The binder covered a largely helical surface of a Mrr domain-containing type IV restriction endonuclease from Sorangium cellulosum, where nonpolar side chains lay among arginines and short loops. All structures and changes in binding came from computer prediction rather than laboratory measurement.

Target sequence: MVEESGFDFTPPDVAWFRFEDLPTYRRLSGAGVAEMDFTYWDPDHGRVVLLEVKDYTGRDAPGHLADCLIAKGRDSLVMLQSAWRGGDTAIGAALAGELPERLRVRSRVRLIFVLKADAATRMKPISTMKDRIDWSIRAYAELLGLRCDTLVMDQDKASKCGLPLRVSPPPR

Starting design, a 76-residue minibinder: GLEDLKKERDELEKKLDKMKKEFAKKRKEMEKEDKEKGTLESMGEVLKEIVKELSAMAKILVKIIKLEKKIKKAES

The predicted pose of the binder on its target:
């Protein structure tokens, strides 16, 4: 079980990784390359899922949150597409060698953004942010030649969707 | 009018096609150099340049998508 931003991620029995853990990514992260929190295979739907979680309980979200989330999705899609192109570049070959075998196979992709907030700090324009994120990611996916869709949801919806997440218990 | 919207959409599509061709050529050149060198510096530069060029093209594509919605509404 891996904790991230007030959520506990339960690694699936199937292929999964974090870009943050990849040796090549760790060497490149100082160059301003962003990343989604978790990447895993969803065998029930035959797709690769990239999952980002953010916690704004008791605080305001940044004014440019959508831009930050879009950058994470964009950079992750570029890295994933590079890995799927394999030996076309040294970066693609290096990343591909670091991925679990199932995730080296080009697949359709789903990006999921889970935003945790309480009622007092709920982000009013989630629907507006969702539309902007969707349009931008769709544009990037089309330009990269990837089949990709995007979901933006709160913690309550995430629980109903059966994601490998649960809200972390508060400290005792 | 509708003819003006279609003209603007077509001009942006031509611009995007030109940008795609220039990017494909630049990407091929960068990837060849990266494959030959394979340093952390060259790997980082490939990713940054891809992201930069994608961002520029994505802005144009979003404009095209918005225009296509306006054209479709005007034709209904």
């Amino acid at each position: 079980m891996v904790e991230e931003s007030g959520f506990d991620f339960t690694p699936p029995d199937v292929a999964w990784f974090r870009f943050e853990d990849l040796p090549t990514y760790r060497r490149l992260s100082g160059a301003g390359v962003a990343e989604m929190d978790f990447t895993y295979w969803d065998p029930d739907h035959g797709r690769v899922v990239l999952l980002e979680v953010k916690d704004y309980t008791g605080r305001d979200a940044p004014g440019h949150l959508a831009d930050c989330l879009i950058a994470k999705g964009r950079d992750s899609l570029v890295m994933l597409q590079s890995a799927w192109r394999g030996g076309d570049t040294a970066i693609g070959a290096a990343l591909a060698g670091e991925l679990p075998e199932r995730l080296r196979v080009r697949s359709r992709v789903r990006l999921i953004f889970v935003l945790k907030a309480d009622a007092a700090t709920r982000m009013k324009p989630i629907s507006t942010m969702k539309d902007r994120i969707d349009w931008s990611i769709r544009a990037y996916a089309e330009l990269l030649g990837l089949r990709c869709d995007t979901l933006v949801m709160d913690q309550d919806k995430a629980s109903k969707c059966g994601l490998p997440l649960r809200v972390s218990p508060p400290p005792r | 009018g509708l003819e003006d919207l279609k003209k603007e959409r077509d001009e942006l599509e031509k611009k995007l096609d030109k940008m795609k061709k220039e990017f494909a050529k630049k990407r091929k050149e960068m990837e060849k150099e990266d494959k030959e060198k394979g340093t952390l510096e060259s790997m980082g530069e490939v990713l940054k340049e891809i992201v930069k060029e994608l961002s520029a093209m994505a802005k144009i594509l979003v404009k095209i998508i918005k225009l296509e919605k306006k054209i479709k509404k005007a034709e209904s």

The binder's first helix met the target near R85 and the loop around T89, while its second ran from target R27 past I91, V78 and Y140 to W135.

The first variant changed R to Q at position 27 and K to M at position 35. Binder R27 had hydrogen-bonded to target Q81 and lain against the like-charged R85, while binder K35 had grazed target G87, D88 and A90. Predicted binding was stronger, and both replacements were kept. Binder Q27 only brushed target R85, and M35 rested on target T89 and A90. Reduced repulsion or added nonpolar contact may have outweighed the loss of the Q81 bond and some contacts elsewhere.

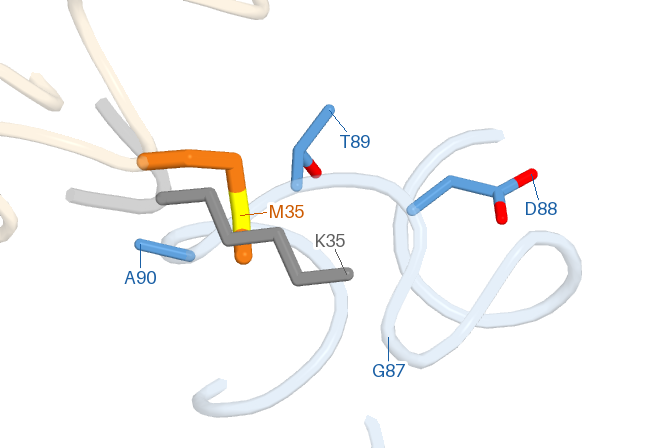
K to M at position 35 near target G87, D88, T89 and A90, with the old side chain gray, the new one orange and target residues blue. The close-ups each come from a single predicted structure, whose polar contacts are dashed; only those that persist from model to model count as bonds in the text.

The second variant combined D to E at position 34, M to L at 35, L to R at 54 and A to G at 58. Binder D34 had hydrogen-bonded to the backbone of target A90, M35 had touched target T89 and A90, L54 target Y140, L143 and L144, and A58 target Y140. It scored far below the best design so far and was dropped. No reliable binding arrangement emerged. Arginine plausibly suited the hydrophobic patch poorly, and glycine can destabilize a helix, but neither was tested alone.

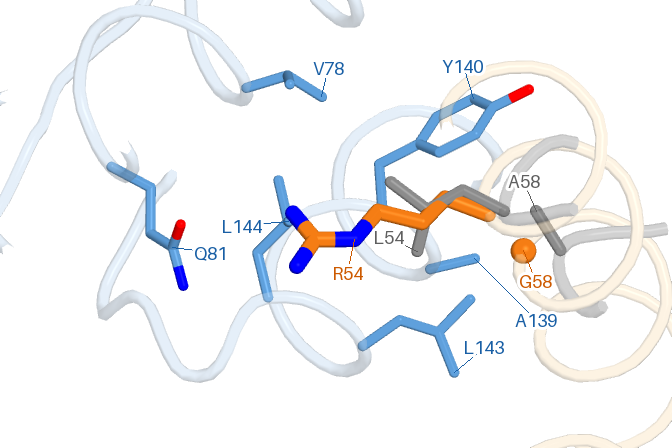
L to R at position 54 and A to G at 58, overlaid on the earlier design's pose near target Y140, L143 and L144.

Next came V to F at position 46, where valine had made no consistent contact with the target. The replacement was predicted to be helpful and was retained. The larger ring reached target T89 and I91, probably covering nonpolar surface beyond the reach of valine.

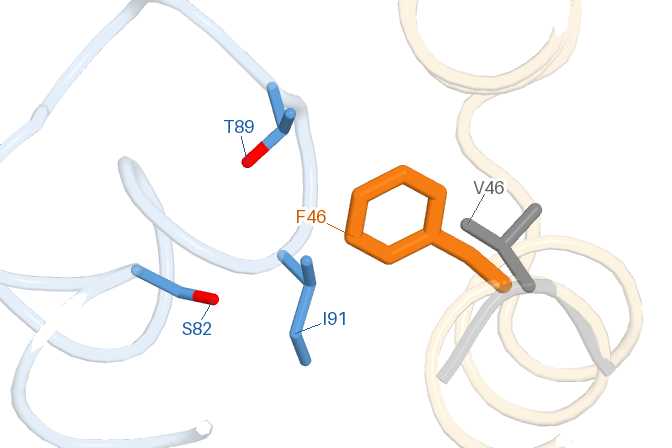
V to F at position 46 beside target S82, T89 and I91.

The fourth variant changed I to T at position 50, a residue that had only skimmed target V78. Predicted binding was about the same, and isoleucine stayed. Threonine skimmed V78 too, suggesting that this light contact did not require a fully hydrophobic side chain.

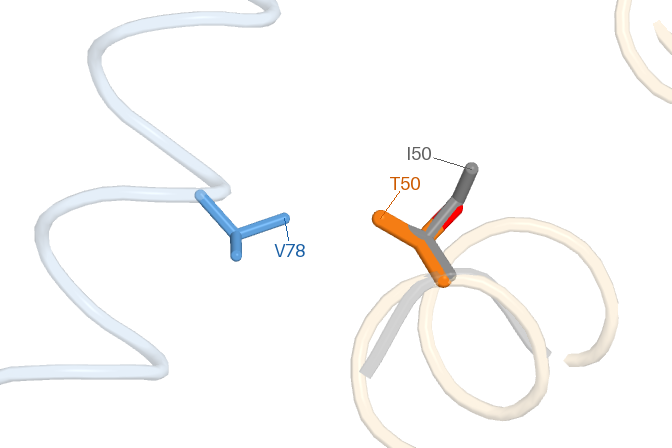
I to T at position 50 beside target V78.

In the fifth, M to V at position 43 replaced a side chain lying against target A90 and I91. It came out far behind in the prediction and was discarded. Valine touched target L28 and I91 but lost A90. Its short, branched side chain may have fitted less well than flexible methionine, and valine also favors helices less.

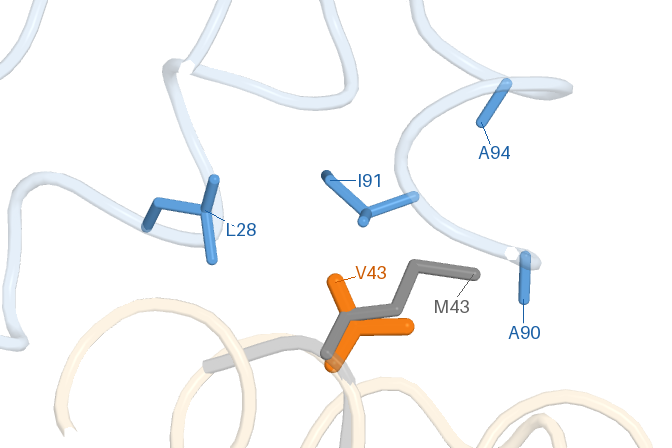
M to V at position 43 among target L28, A90, I91 and A94.

The sixth variant carried M to F at position 43, F to Q at 46, K to Y at 66 and K to E at 69. Binder M43 had contacted target A90 and I91, F46 target T89 and I91, and the lysines target W135, K69 only lightly. The set was predicted to impair binding severely and was not adopted. Binder F43 additionally reached target T24 and A94, and E69 settled on target W135, but Q46 only grazed target I91, Y66 only grazed W135, and M35 lost its hold on target T89 and A90. Losing the ring at 46 was a plausible cause, though not an isolated one.

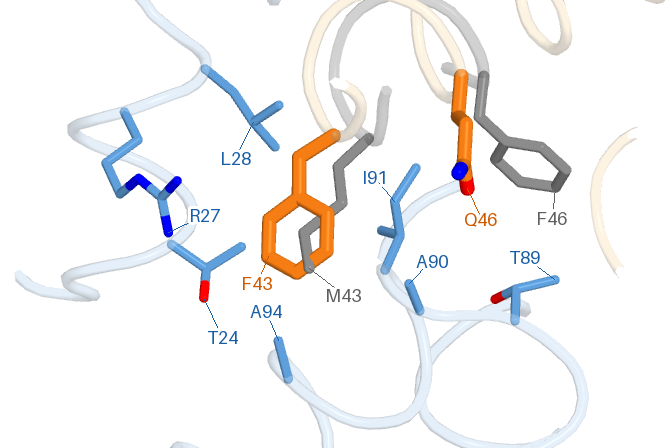
M to F at position 43 and F to Q at 46 near target T24, T89, A90, I91 and A94.

The seventh paired D to E at position 34 with L to D at position 47. Binder D34 had hydrogen-bonded to the backbone of target A90 and I91, and L47 had leaned on I91. Predicted binding was much weaker, so neither was kept. The complex could not be modelled with confidence. A carboxylate at 47 would be costly to bury against nonpolar residues, while the longer glutamate may have disturbed the backbone bonds, as it may also have in the second variant.

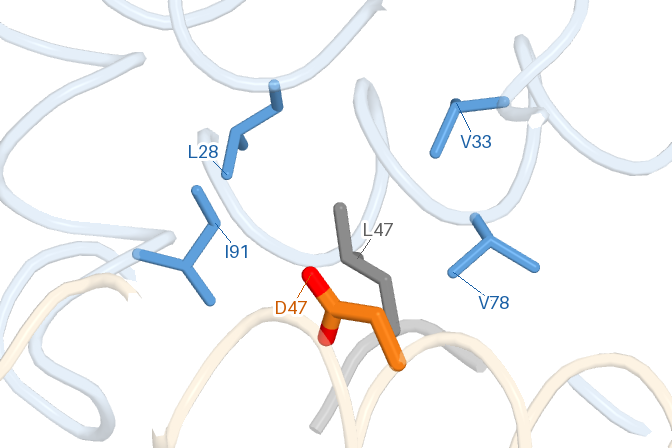
L to D at position 47, overlaid on the earlier design's pose near target L28, V33, V78 and I91.

The eighth variant changed I to L at position 65, where isoleucine had made glancing contact with target W135 and R138. It scored above the best design so far and took its place. Leucine sat more fully against both, and binder K69 also closed on W135. With size unchanged, the different branching probably gave a better fit.

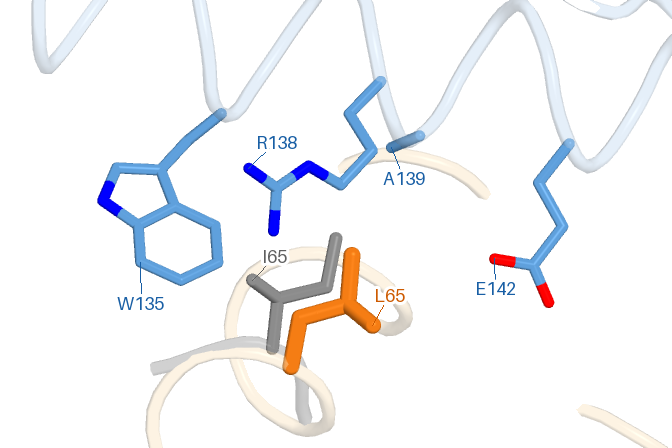
I to L at position 65 near target W135, R138, A139 and E142.

L to M at position 61 followed, altering a residue that rested on target A139, E142 and L143. This was predicted to be harmful, and leucine remained. Methionine touched the same residues, so the contacts did not explain the result.

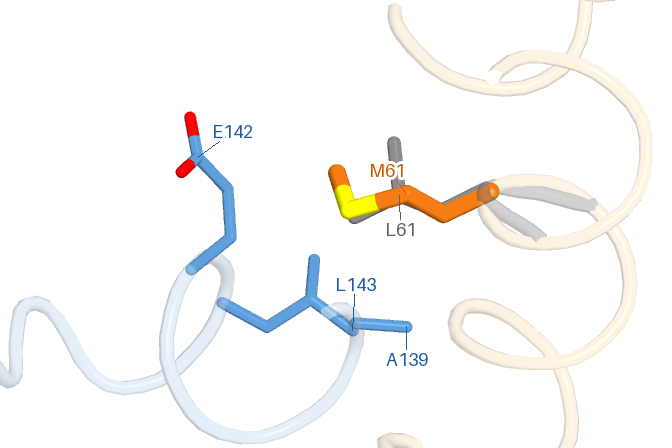
L to M at position 61 beside target A139, E142 and L143.

The tenth variant introduced E to D at position 31, M to K at 35, G to R at 44 and S to N at 55. Binder E31 had formed a salt bridge with target R85 and touched T89, and M35 had covered target D88, T89 and A90. Binder G44 had grazed target L28, and S55 had hydrogen-bonded to target R74 and Y140. The combination came out ahead in the prediction and was carried forward whole. Binder D31 and N55 preserved their predecessors' interactions, and the restored K35 only brushed the loop. Binder R44 hydrogen-bonded to the backbone of target R27 and lay across L28 and A31, making it a plausible but unproven source of the gain.

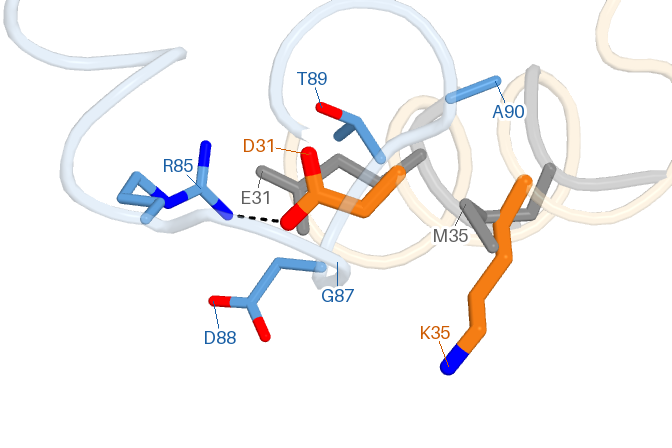
M to K at position 35 and E to D at 31 near target R85, G87, D88, T89 and A90.

The eleventh combined L to D at position 40, R to K at 44, N to D at 55 and K to E at 70. Binder L40 had touched target R27 and L28, R44 and N55 had made the contacts just described, and K70 had had no steady partner. Together they were predicted to be harmless but no better, and were set aside. Binder D40 and D55 formed salt bridges with target R27 and R74, respectively. Binder K44 still touched target L28 and A31 but lacked the backbone bond, and E70 remained free. Gains and losses may have cancelled.

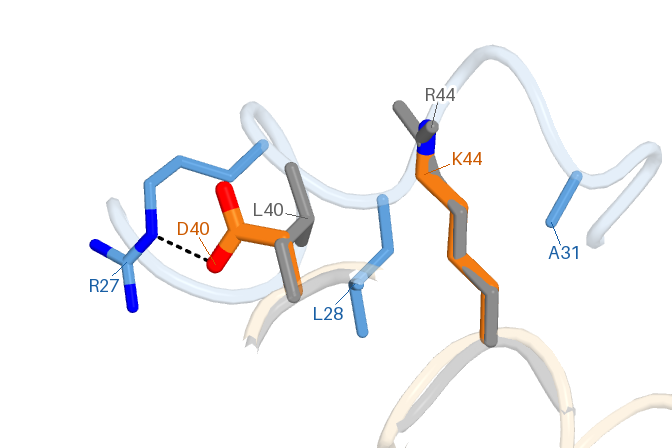
R to K at position 44 and L to D at 40 near target R27, L28 and A31.

The twelfth changed K to R at position 20, where lysine had just reached target L143. The prediction was essentially unchanged, and lysine was retained. Arginine made fuller contact with L143, apparently too peripheral to matter.

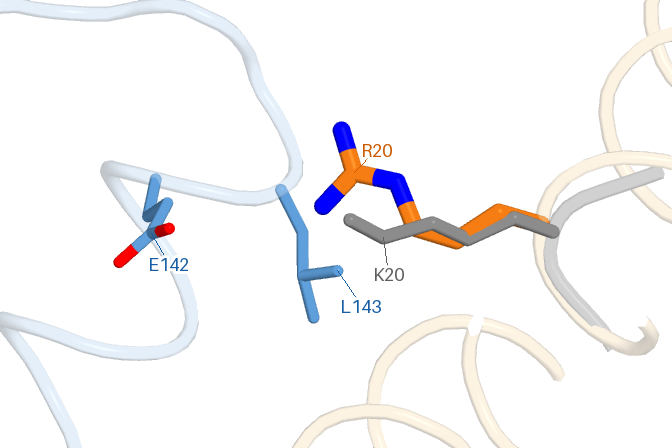
K to R at position 20 near target E142 and L143.

N to D at position 55 was then tested alone, replacing the asparagine hydrogen-bonded to target R74 and Y140. It scored level with the best design so far and was not taken up. Aspartate kept the Y140 bond and formed a salt bridge with R74, whose benefit may have been offset by the cost of shedding water from the charges.

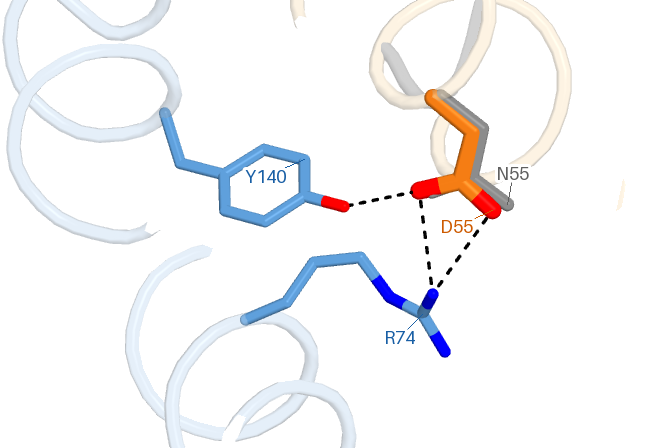
N to D at position 55 beside target R74 and Y140.

The fourteenth variant paired D to E at position 31 with I to T at position 50. Binder D31 had bridged to target R85 and touched T89, and I50 had rested on target V78. Neither ahead nor behind in the prediction, it was not adopted. All these contacts persisted, suggesting tolerance at both positions.

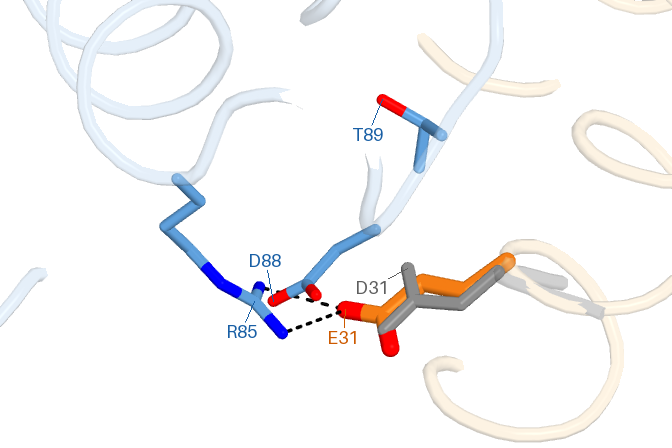
D to E at position 31 near target R85, D88 and T89.

The fifteenth changed V to Q at position 62, where valine had lain against target W135. Predicted binding was weaker, and valine was kept. Glutamine hydrogen-bonded to target S136 but left W135, and binder L65 lost contact with target R138. The polar bond probably did not repay the lost packing.

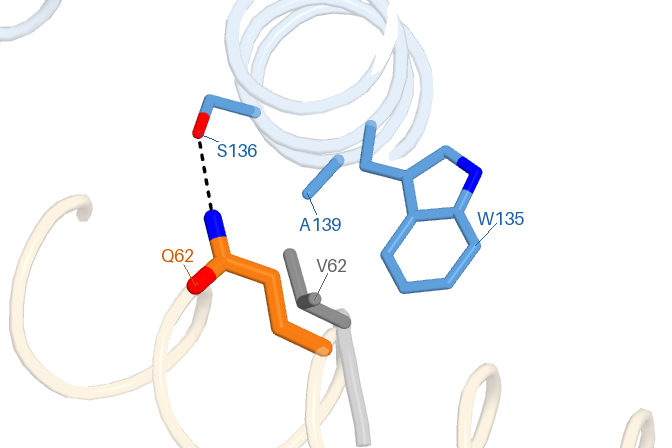
V to Q at position 62 near target W135, S136 and A139.

The tenth variant was thus the best overall, with a confidently modelled interface and predicted binding far stronger than at the start. It differed from the starting design by Q27, D31, R44, F46, N55 and L65.

Final design: GLEDLKKERDELEKKLDKMKKEFAKKQKEMDKEDKEKGTLESMREFLKEIVKELNAMAKILVKILKLEKKIKKAES

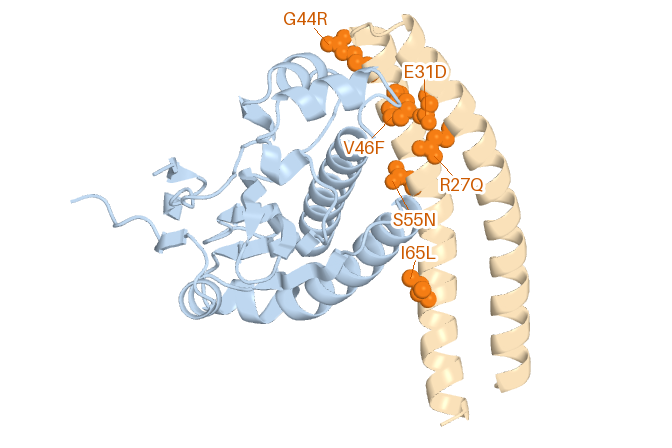
The whole final complex, with the target pale blue, the binder pale orange and side chains differing from the start as orange spheres.

The predictions favored a well-fitted hydrophobic face on the binder's second helix. Around target A90 and I91, this meant methionine at 43, phenylalanine at 46 and leucine at 47. Along the target helix from W135 to L144, it meant leucines at 54, 61 and 65, alanine at 58 and valine at 62, although 47, 54 and 58 were changed only in combinations. Polar residues completed the modelled interface: either acid at 31 for target R85, aspartate at 34 for the A90 and I91 backbone, and asparagine or aspartate at 55 for target R74 and Y140. The favored design also had glutamine at 27 and a long side chain at 44 over target L28 and A31, while positions 20 and 50 tolerated the substitutes tried. The predictions argued against valine at 43, methionine at 61 and glutamine at 62 and, less certainly, against charges at 47 or 54 and glutamate at 34. Extra salt bridges brought no predicted advantage.